# Fitting a nanobody to a Clostridium DUF2442 protein

This site on a DUF2442 domain-containing protein from Clostridium mixes acidic side chains with hydrophobic ones and stretches of accessible backbone. A binder has to cover the greasy parts while offering partners to any polar groups it takes away from water.

The target sequence: MVKEVIPKDDYILQLKLNTKEKILFDVKPYLNIGDFIILKDLKEFENFIADEGGVCWNCGVSLSWDTILK

The starting nanobody: EVQLVESGGGLVQAGGSLRLSCAASGFTYEILAMTWYRQAPGKEREWVAAILNSGRTVYADSVKGRFTISRDNSKNTVYLQMNSLKPEDTAVYYCNVKERVRPFKPNSYWGQGTQVTVSS

The predicted pose of the binder on its target:
Amino acid sequence: MVKEVIPKDDYILQLKLNTKEKILFDVKPYLNIGDFIILKDLKEFENFIADEGGVCWNCGVSLSWDTILK
Amino acid sequence: EVQLVESGGGLVQAGGSLRLSCAASGFTYEILAMTWYRQAPGKEREWVAAILNSGRTVYADSVKGRFTISRDNSKNTVYLQMNSLKPEDTAVYYCNVKERVRPFKPNSYWGQGTQVTVSS
């Protein structure tokens, strides 16, 4: 279970799990796909929430935990 | 229920202008983004421009300086002003709206499209 998501430099998300493990996820492969291009703007990249389903950015794109933690 | 109605397409000579409209209705929740896409025959759908809830606008490089996206928040209507049109802008233009029903997986809605044809 992901407890915390922290945006890092170079479009990286750091995930902190309930086990205290840290995982880095690279969003760059998505930045040329549809509305994900909006996230190239770092203000939009940092503007998200996370819940039980995954990460959802305020511009309306999302990635599931299944995708992120693959 | 949710409806997106595109209008403003047509036939225009190269160098001309058109203004597309997308009127959105039937939404219960906050609209996050309104986006224009286009698809020419035999090609994949191409992202063109978006306007975010904040008012920020983003454009594909191929249309920067020629197209302007705007929104009337009181009507949930987005516009695409297309100037200096070229034959390669010929496509069916689609409106897309993202609605925040839940934080994860906002609902995405598509209109039926409006044809833009630019003759040389």

All structures and binding effects here are computed, and experiments might show something different. Numbering is sequential along each chain and follows no antibody scheme. Residues belong to the binder unless marked as the target's. Each variant is built from, and compared with, the working design, meaning the best so far.

## Lysine in place of Ala50, tyrosine in place of Arg102

The predicted verdict on this pair is a loss. Ala50, in CDR2, grazes target Ile38, while Arg102, in CDR3, has no steady partner. The variant cannot be placed reliably on the target. A long, charged lysine may not fit beside the isoleucine, but either change could be responsible. The starting design stays.

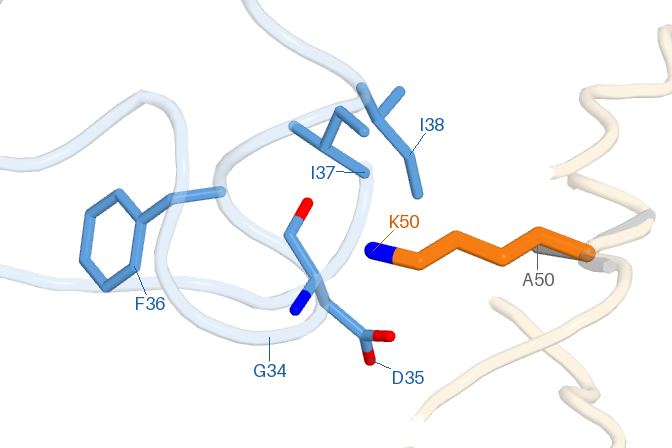
Lysine (orange) in place of Ala50 (gray), overlaid on the earlier pose, with target Asp35, Ile37 and Ile38 in blue. Throughout, dashed lines are the polar contacts of just the one model drawn; the text goes by what most predictions agree on, which may be fewer bonds.

## Threonine in place of Ala33, valine in place of Pro106

One would expect this variant to bind more tightly. In CDR1, Ala33 only brushes target Cys59, whereas threonine, which brings a hydroxyl, hydrogen-bonds to that residue's backbone. In CDR3, Val106 keeps proline's contact with target Gly60 and gives up target Cys56.

Elsewhere, Thr35 gains a hydrogen bond to target Asp35 as Tyr37 loses one. Satisfying a backbone polar group plausibly helps, though the two changes cannot be separated. Both enter the working design.

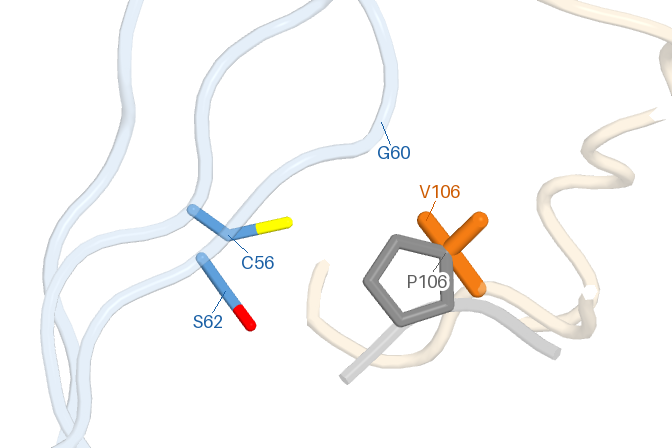
Valine in place of Pro106, with target Cys56, Gly60 and Ser62.

## Tyrosine in place of Leu52, leucine in place of Val58

Consider these two CDR2 changes: predicted affinity is sharply lowered. Leu52 rests against target Ile38 and Glu44, and Val58 has no consistent contact. No convincing binding geometry emerges for the variant. Both replacements are larger, so crowding is a reasonable guess. Neither is kept.

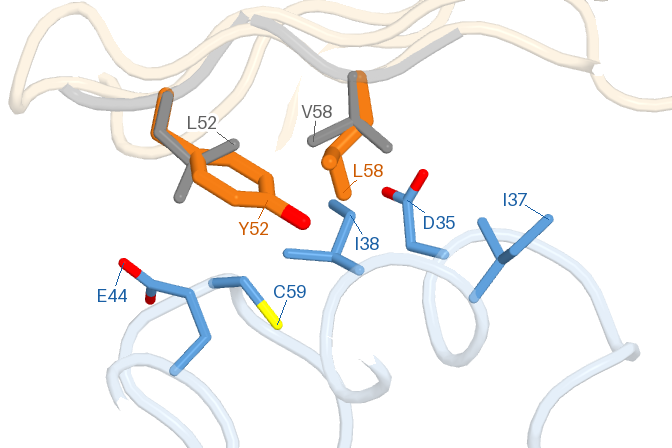
Tyrosine in place of Leu52 and leucine in place of Val58, overlaid on the earlier pose near target Ile38, Glu44 and Cys59.

## Valine in place of Ala50, leucine in place of Lys98

Here the computed verdict is a large loss. Ala50 now sits against target Ile38. Lys98, in CDR3, lies along target Asp35 and Gly60 and forms a salt bridge with the aspartate. The variant's position is uncertain, but leucine cannot supply that charge, and branched valine may crowd the isoleucine. Both are dropped.

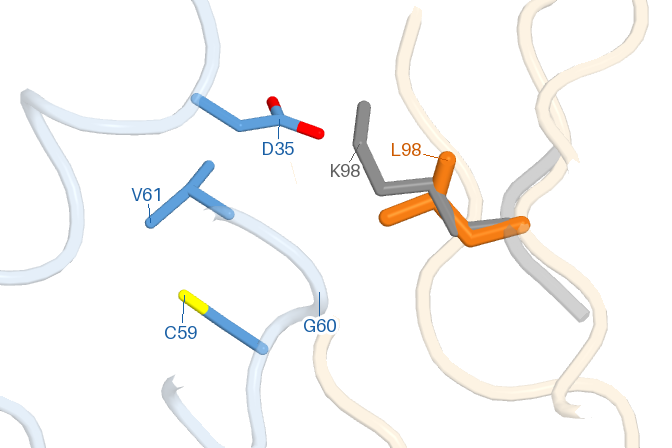
Leucine in place of Lys98, overlaid on the earlier pose near target Asp35 and Gly60.

## Valine in place of Leu52, leucine in place of Arg56

Tighter binding is expected from this CDR2 pair. Val52 keeps leucine's contact with target Ile38 and trades target Glu44 for Cys59, a more natural neighbor for a hydrocarbon. Leu56 gives up arginine's salt bridge to target Asp41 and instead lies against target Asp41 and Glu44. Leu32 also gains contact with target Cys59.

Salt bridges near water often contribute little, so better packing may outweigh this one. Both changes carry forward.

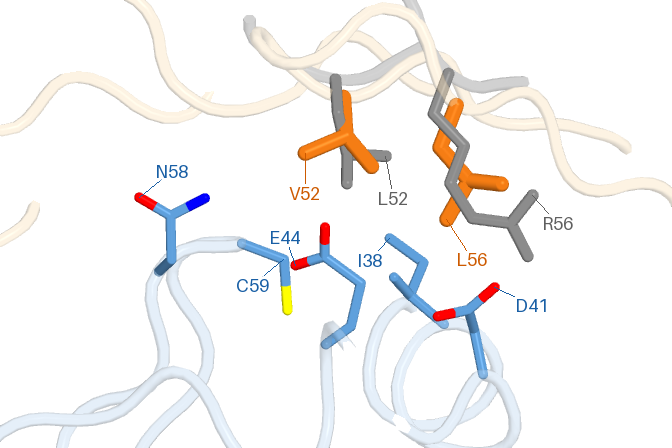
Valine in place of Leu52 and leucine in place of Arg56, with target Ile38, Asp41, Glu44 and Cys59.

## Leucine in place of Val52, aspartate in place of Asn53

With these changes, modelled affinity is lowered. Leucine reaches target Glu44 as well as Ile38 and Cys59, but Asp53 loses asparagine's hydrogen bond to target Asn58. Aspartate lacks the amide donor and brings negative charge toward an acidic surface, which may cost more than the added contact returns. The working design stands.

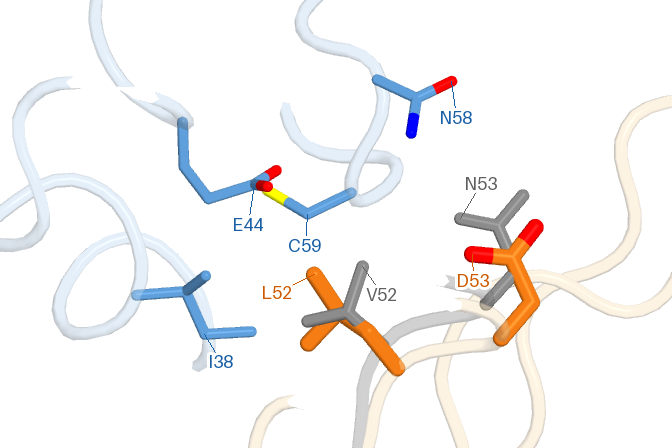
Leucine in place of Val52 and aspartate in place of Asn53, with target Ile38, Glu44, Asn58 and Cys59.

## Proline in place of Phe104

The prediction for this change is neutral. In CDR3, phenylalanine covers target Ile49, Ala50 and Asp51, while proline meets target Asp51 and Cys56. A much smaller ring does about as well, suggesting that the aromatic surface contributes little. Phe104 stays.

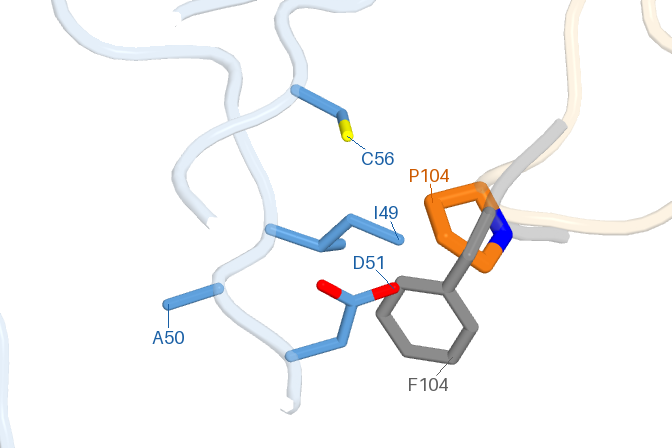
Proline in place of Phe104, with target Ile49, Asp51 and Cys56.

## Proline in place of Leu56

One would expect much weaker binding from this variant. Leucine's packing against target Asp41 and Glu44 shrinks to a glancing touch on the glutamate. Proline also restricts the backbone and removes its amide hydrogen, so it may distort CDR2. Leucine is retained.

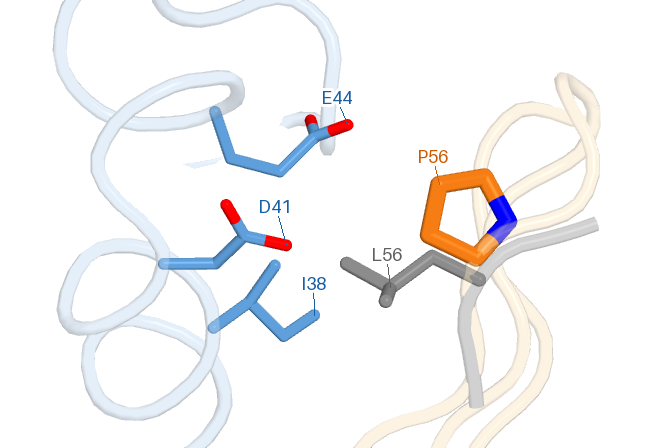
Proline in place of Leu56, with target Ile38, Asp41 and Glu44.

## Lysine in place of Ala50, valine in place of Arg100

Take these two together, and predicted affinity falls steeply. Ala50 contacts target Ile38, while Arg100, in CDR3, skims target Ile49, Cys56, Trp57 and Asn58. The variant finds no dependable pose, as with every enlargement of Ala50 so far. That suggests limited room, although losing arginine may also matter. Neither change is adopted.

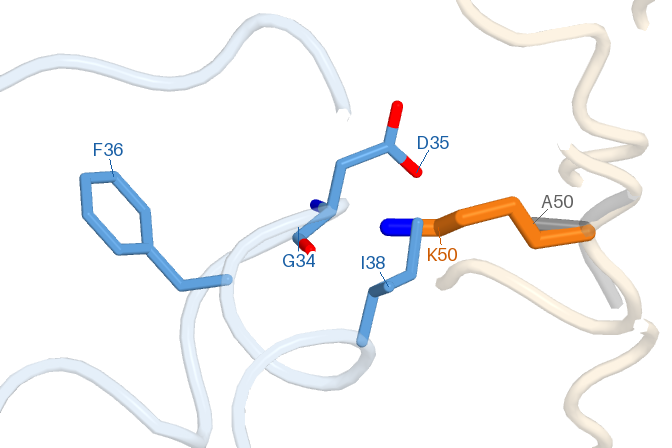
Lysine in place of Ala50, overlaid on the earlier pose near target Asp35 and Ile38.

## Glycine in place of Leu56, proline in place of Val106

The modelled verdict is a loss. Glycine has no side chain to lay against target Asp41 and Glu44, while Pro106 still meets target Gly60. Other contacts shift: Pro103 gains target Ile49 and Cys56 as Phe104 loses target Ile49 and Asp51. The missing leucine is a plausible cause, but so is this CDR3 rearrangement. The pair is discarded.

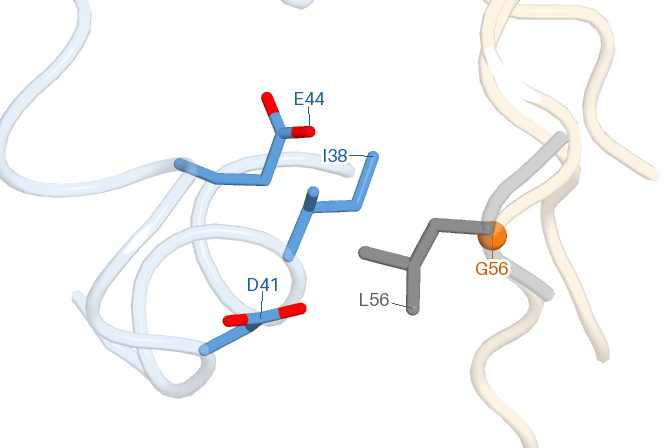
Glycine in place of Leu56, with target Asp41 and Glu44.

## Isoleucine in place of Asn53, leucine in place of Phe104

This variant is expected to bind about as tightly as the working design. Isoleucine cannot keep asparagine's hydrogen bond to target Asn58, but Arg100 forms one to that residue, perhaps compensating. Leu104 preserves phenylalanine's contacts with target Ile49 and Asp51. The working design is unchanged.

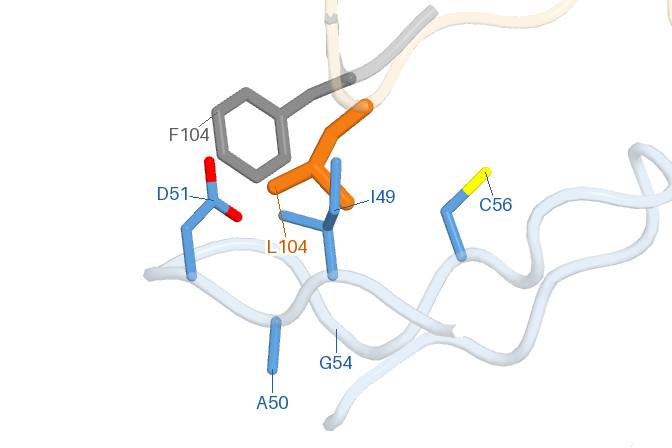
Leucine in place of Phe104, with target Ile49, Ala50 and Asp51.

## Isoleucine in place of Leu32

Consider this CDR1 change: predicted affinity is raised. Both isomers lie against target Cys59, so the local contacts do not explain the gain. The difference appears at Arg100, which now hydrogen-bonds to the backbone of target Trp57 and Asn58. Isoleucine branches closer to its own backbone, and that shape may help the arginine settle. Ile32 joins the working design.

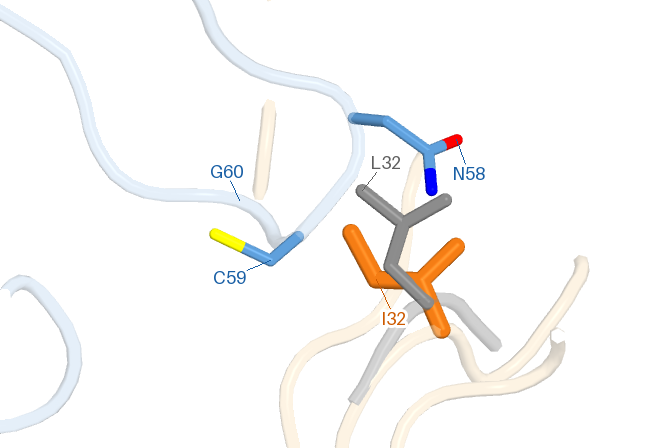
Isoleucine in place of Leu32, with target Asn58, Cys59 and Gly60.

## Arginine in place of Thr33

The verdict is a large predicted loss. Threonine hydrogen-bonds to the backbone of target Cys59, and with arginine no credible complex emerges. A position this close to the target's main chain probably lacks room for a long side chain, however attractive its charge looks on an acidic target. Thr33 stays.

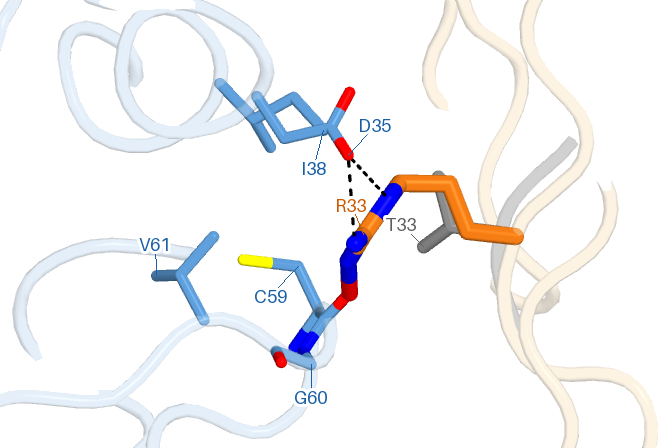
Arginine in place of Thr33, overlaid on the earlier pose near target Asp35, Ile38 and Cys59.

## Methionine in place of Val52, leucine in place of Pro103

One would expect this pair to bind far more weakly. Met52 adds target Glu44 to valine's contacts with target Ile38 and Cys59. In CDR3, Leu103 presses on target Ile49 and Cys56, which proline only grazes. Leu56, however, loses target Asp41. These contacts hardly explain so large a drop, though the added bulk may introduce strain. Neither change is kept.

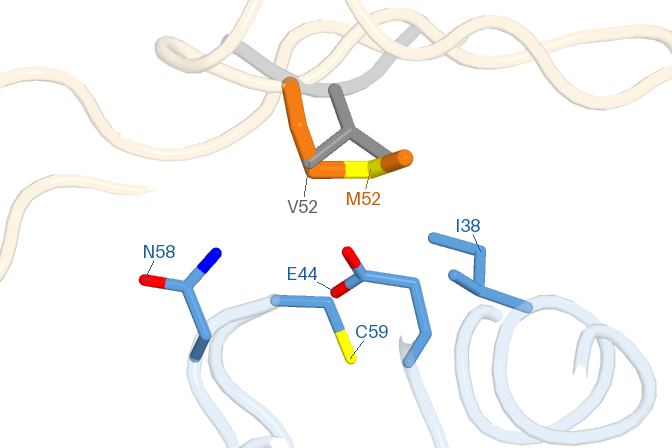
Methionine in place of Val52, with target Ile38, Glu44 and Cys59.

## Alanine in place of Val52, aspartate in place of Arg100

For this combination, computed affinity is greatly lowered. Alanine still touches target Ile38 but no longer reaches target Cys59. Asp100 loses arginine's bonds to the backbone of target Trp57 and Asn58, and Ala50 slips off target Ile38. Thinner packing and the replacement of a hydrogen-bond donor by an acid could both contribute. The working design stands.

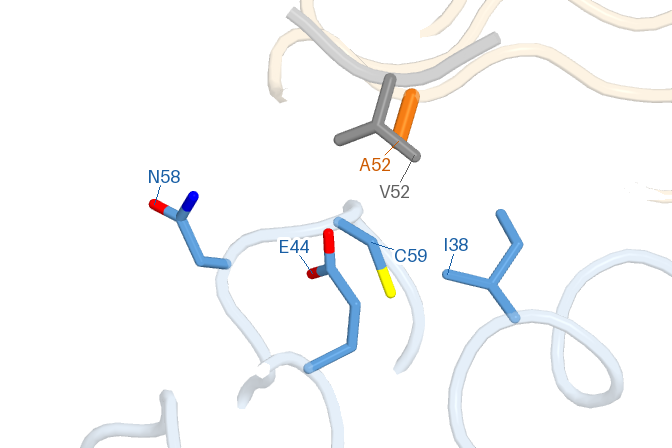
Alanine in place of Val52, with target Ile38 and Cys59.

## Threonine in place of Ser54, serine in place of Phe104

This pair registers a predicted gain. In CDR2, Ser54 scarcely reaches target Glu44, whereas threonine hydrogen-bonds to it. Ser104 exchanges phenylalanine's packing for a hydrogen bond to target Asp51. Each change offers a hydroxyl to a carboxylate, a good chemical match, though their shares are unknown.

Asn53 also bonds to target Asn58, while Arg100 packs against that asparagine and releases the backbone of target Trp57. Both changes carry forward.

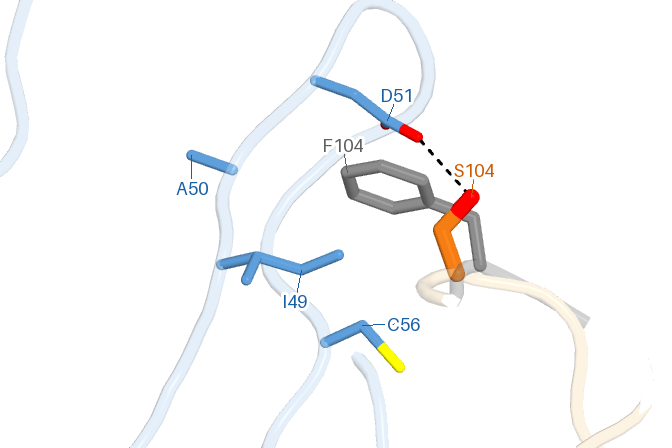
Serine in place of Phe104, with target Ile49 and Asp51.

## Lysine in place of Leu56, aspartate in place of Arg100

Much weaker binding is expected here. In the working design, Leu56 rests on target Asp41 and Arg100 holds the backbone of target Asn58. The variant has no trustworthy pose. Asp100 now features in two large losses, making it a suspect, although it is not tested alone. Both changes are rejected.

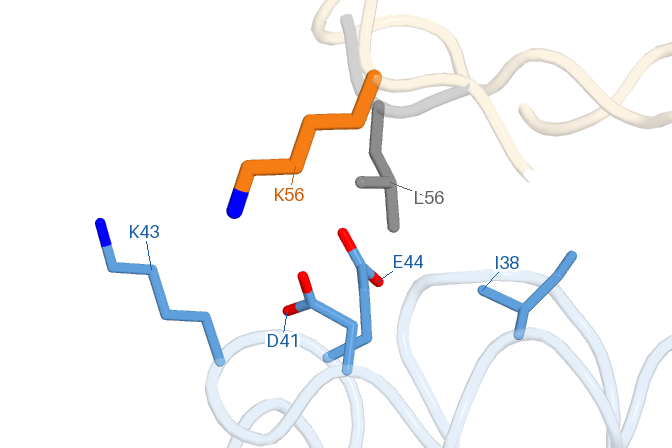
Lysine in place of Leu56, overlaid on the earlier pose near target Asp41, Lys43 and Glu44.

## Aspartate in place of Thr54, asparagine in place of Arg100

Consider this pair: modelled affinity is lowered. Asp54 puts a negative charge beside target Glu44, turning a hydrogen bond into likely repulsion. Asn100, perhaps too short, loses arginine's hold on target Asn58, and Asn53 loses its bond there too. Neither change is adopted.

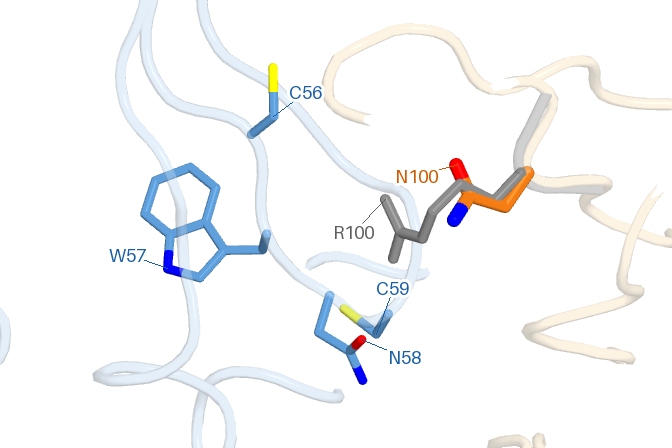
Asparagine in place of Arg100, with target Trp57 and Asn58.

## Lysine in place of Arg100, tyrosine in place of Ser104

The computed verdict is a loss. Lysine hydrogen-bonds to target Asn58 but lacks arginine's backbone bond and packing there. Tyr104 leans on target Asp51 without serine's hydrogen bond. The charge and the hydroxyl both survive, so their placement appears to matter. The working design is retained.

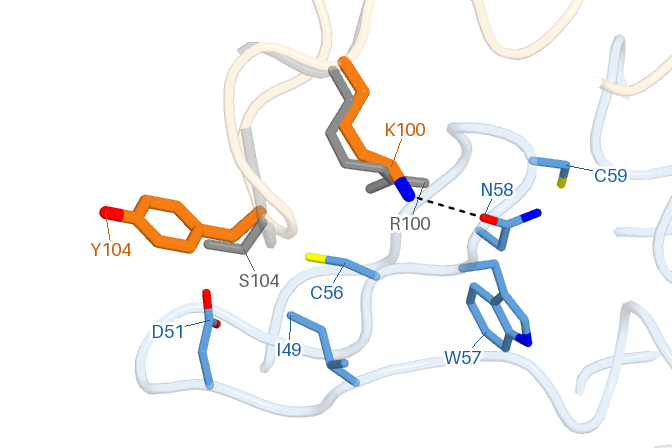
Lysine in place of Arg100 and tyrosine in place of Ser104, with target Asp51, Trp57 and Asn58.

## What this target wants from a binder

The best design overall comes from the variant with threonine in place of Ser54 and serine in place of Phe104. It also carries Ile32, Thr33, Val52, Leu56 and Val106. It is predicted to bind far better than the start, with a confidently modelled interface.

Its sequence: EVQLVESGGGLVQAGGSLRLSCAASGFTYEIITMTWYRQAPGKEREWVAAIVNTGLTVYADSVKGRFTISRDNSKNTVYLQMNSLKPEDTAVYYCNVKERVRPSKVNSYWGQGTQVTVSS

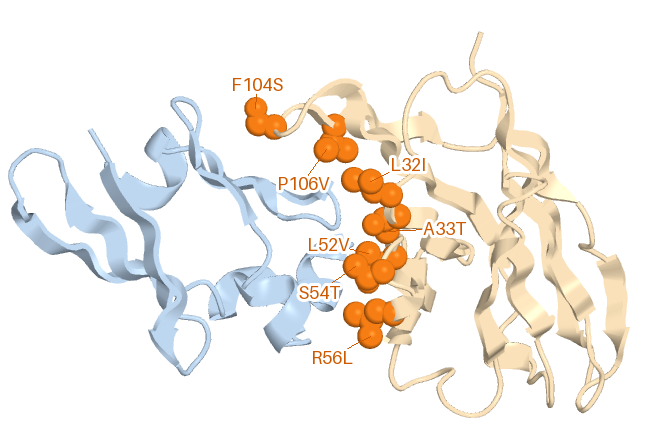
The final complex, with the target pale blue, the binder pale orange and side chains that differ from the start as orange spheres.

The predictions favor compact hydrophobic side chains around target Ile38 and Cys59, supplied by Ile32, Ala50, Val52 and Val58. Leu56 and Val106 extend the packing to target Asp41 and Gly60, while framework Tyr37 and Trp47 cover target Gly34.

They also favor well-placed polar partners. Thr35, Trp47 and positively charged Lys98 surround target Asp35, and the small hydroxyl side chains of Thr54 and Ser104 meet target Glu44 and Asp51. Thr33 bonds to the backbone of target Cys59, while Asn53 and Arg100 engage target Asn58. Position 104 appears comparatively tolerant.

The predictions disfavor arginine at 33 and proline at 56. Less certainly, because those changes come in pairs, they also disfavor enlarging Ala50, going larger or smaller than valine at 52, placing acids at 53, 54 or 100, and giving up Lys98 or Arg100.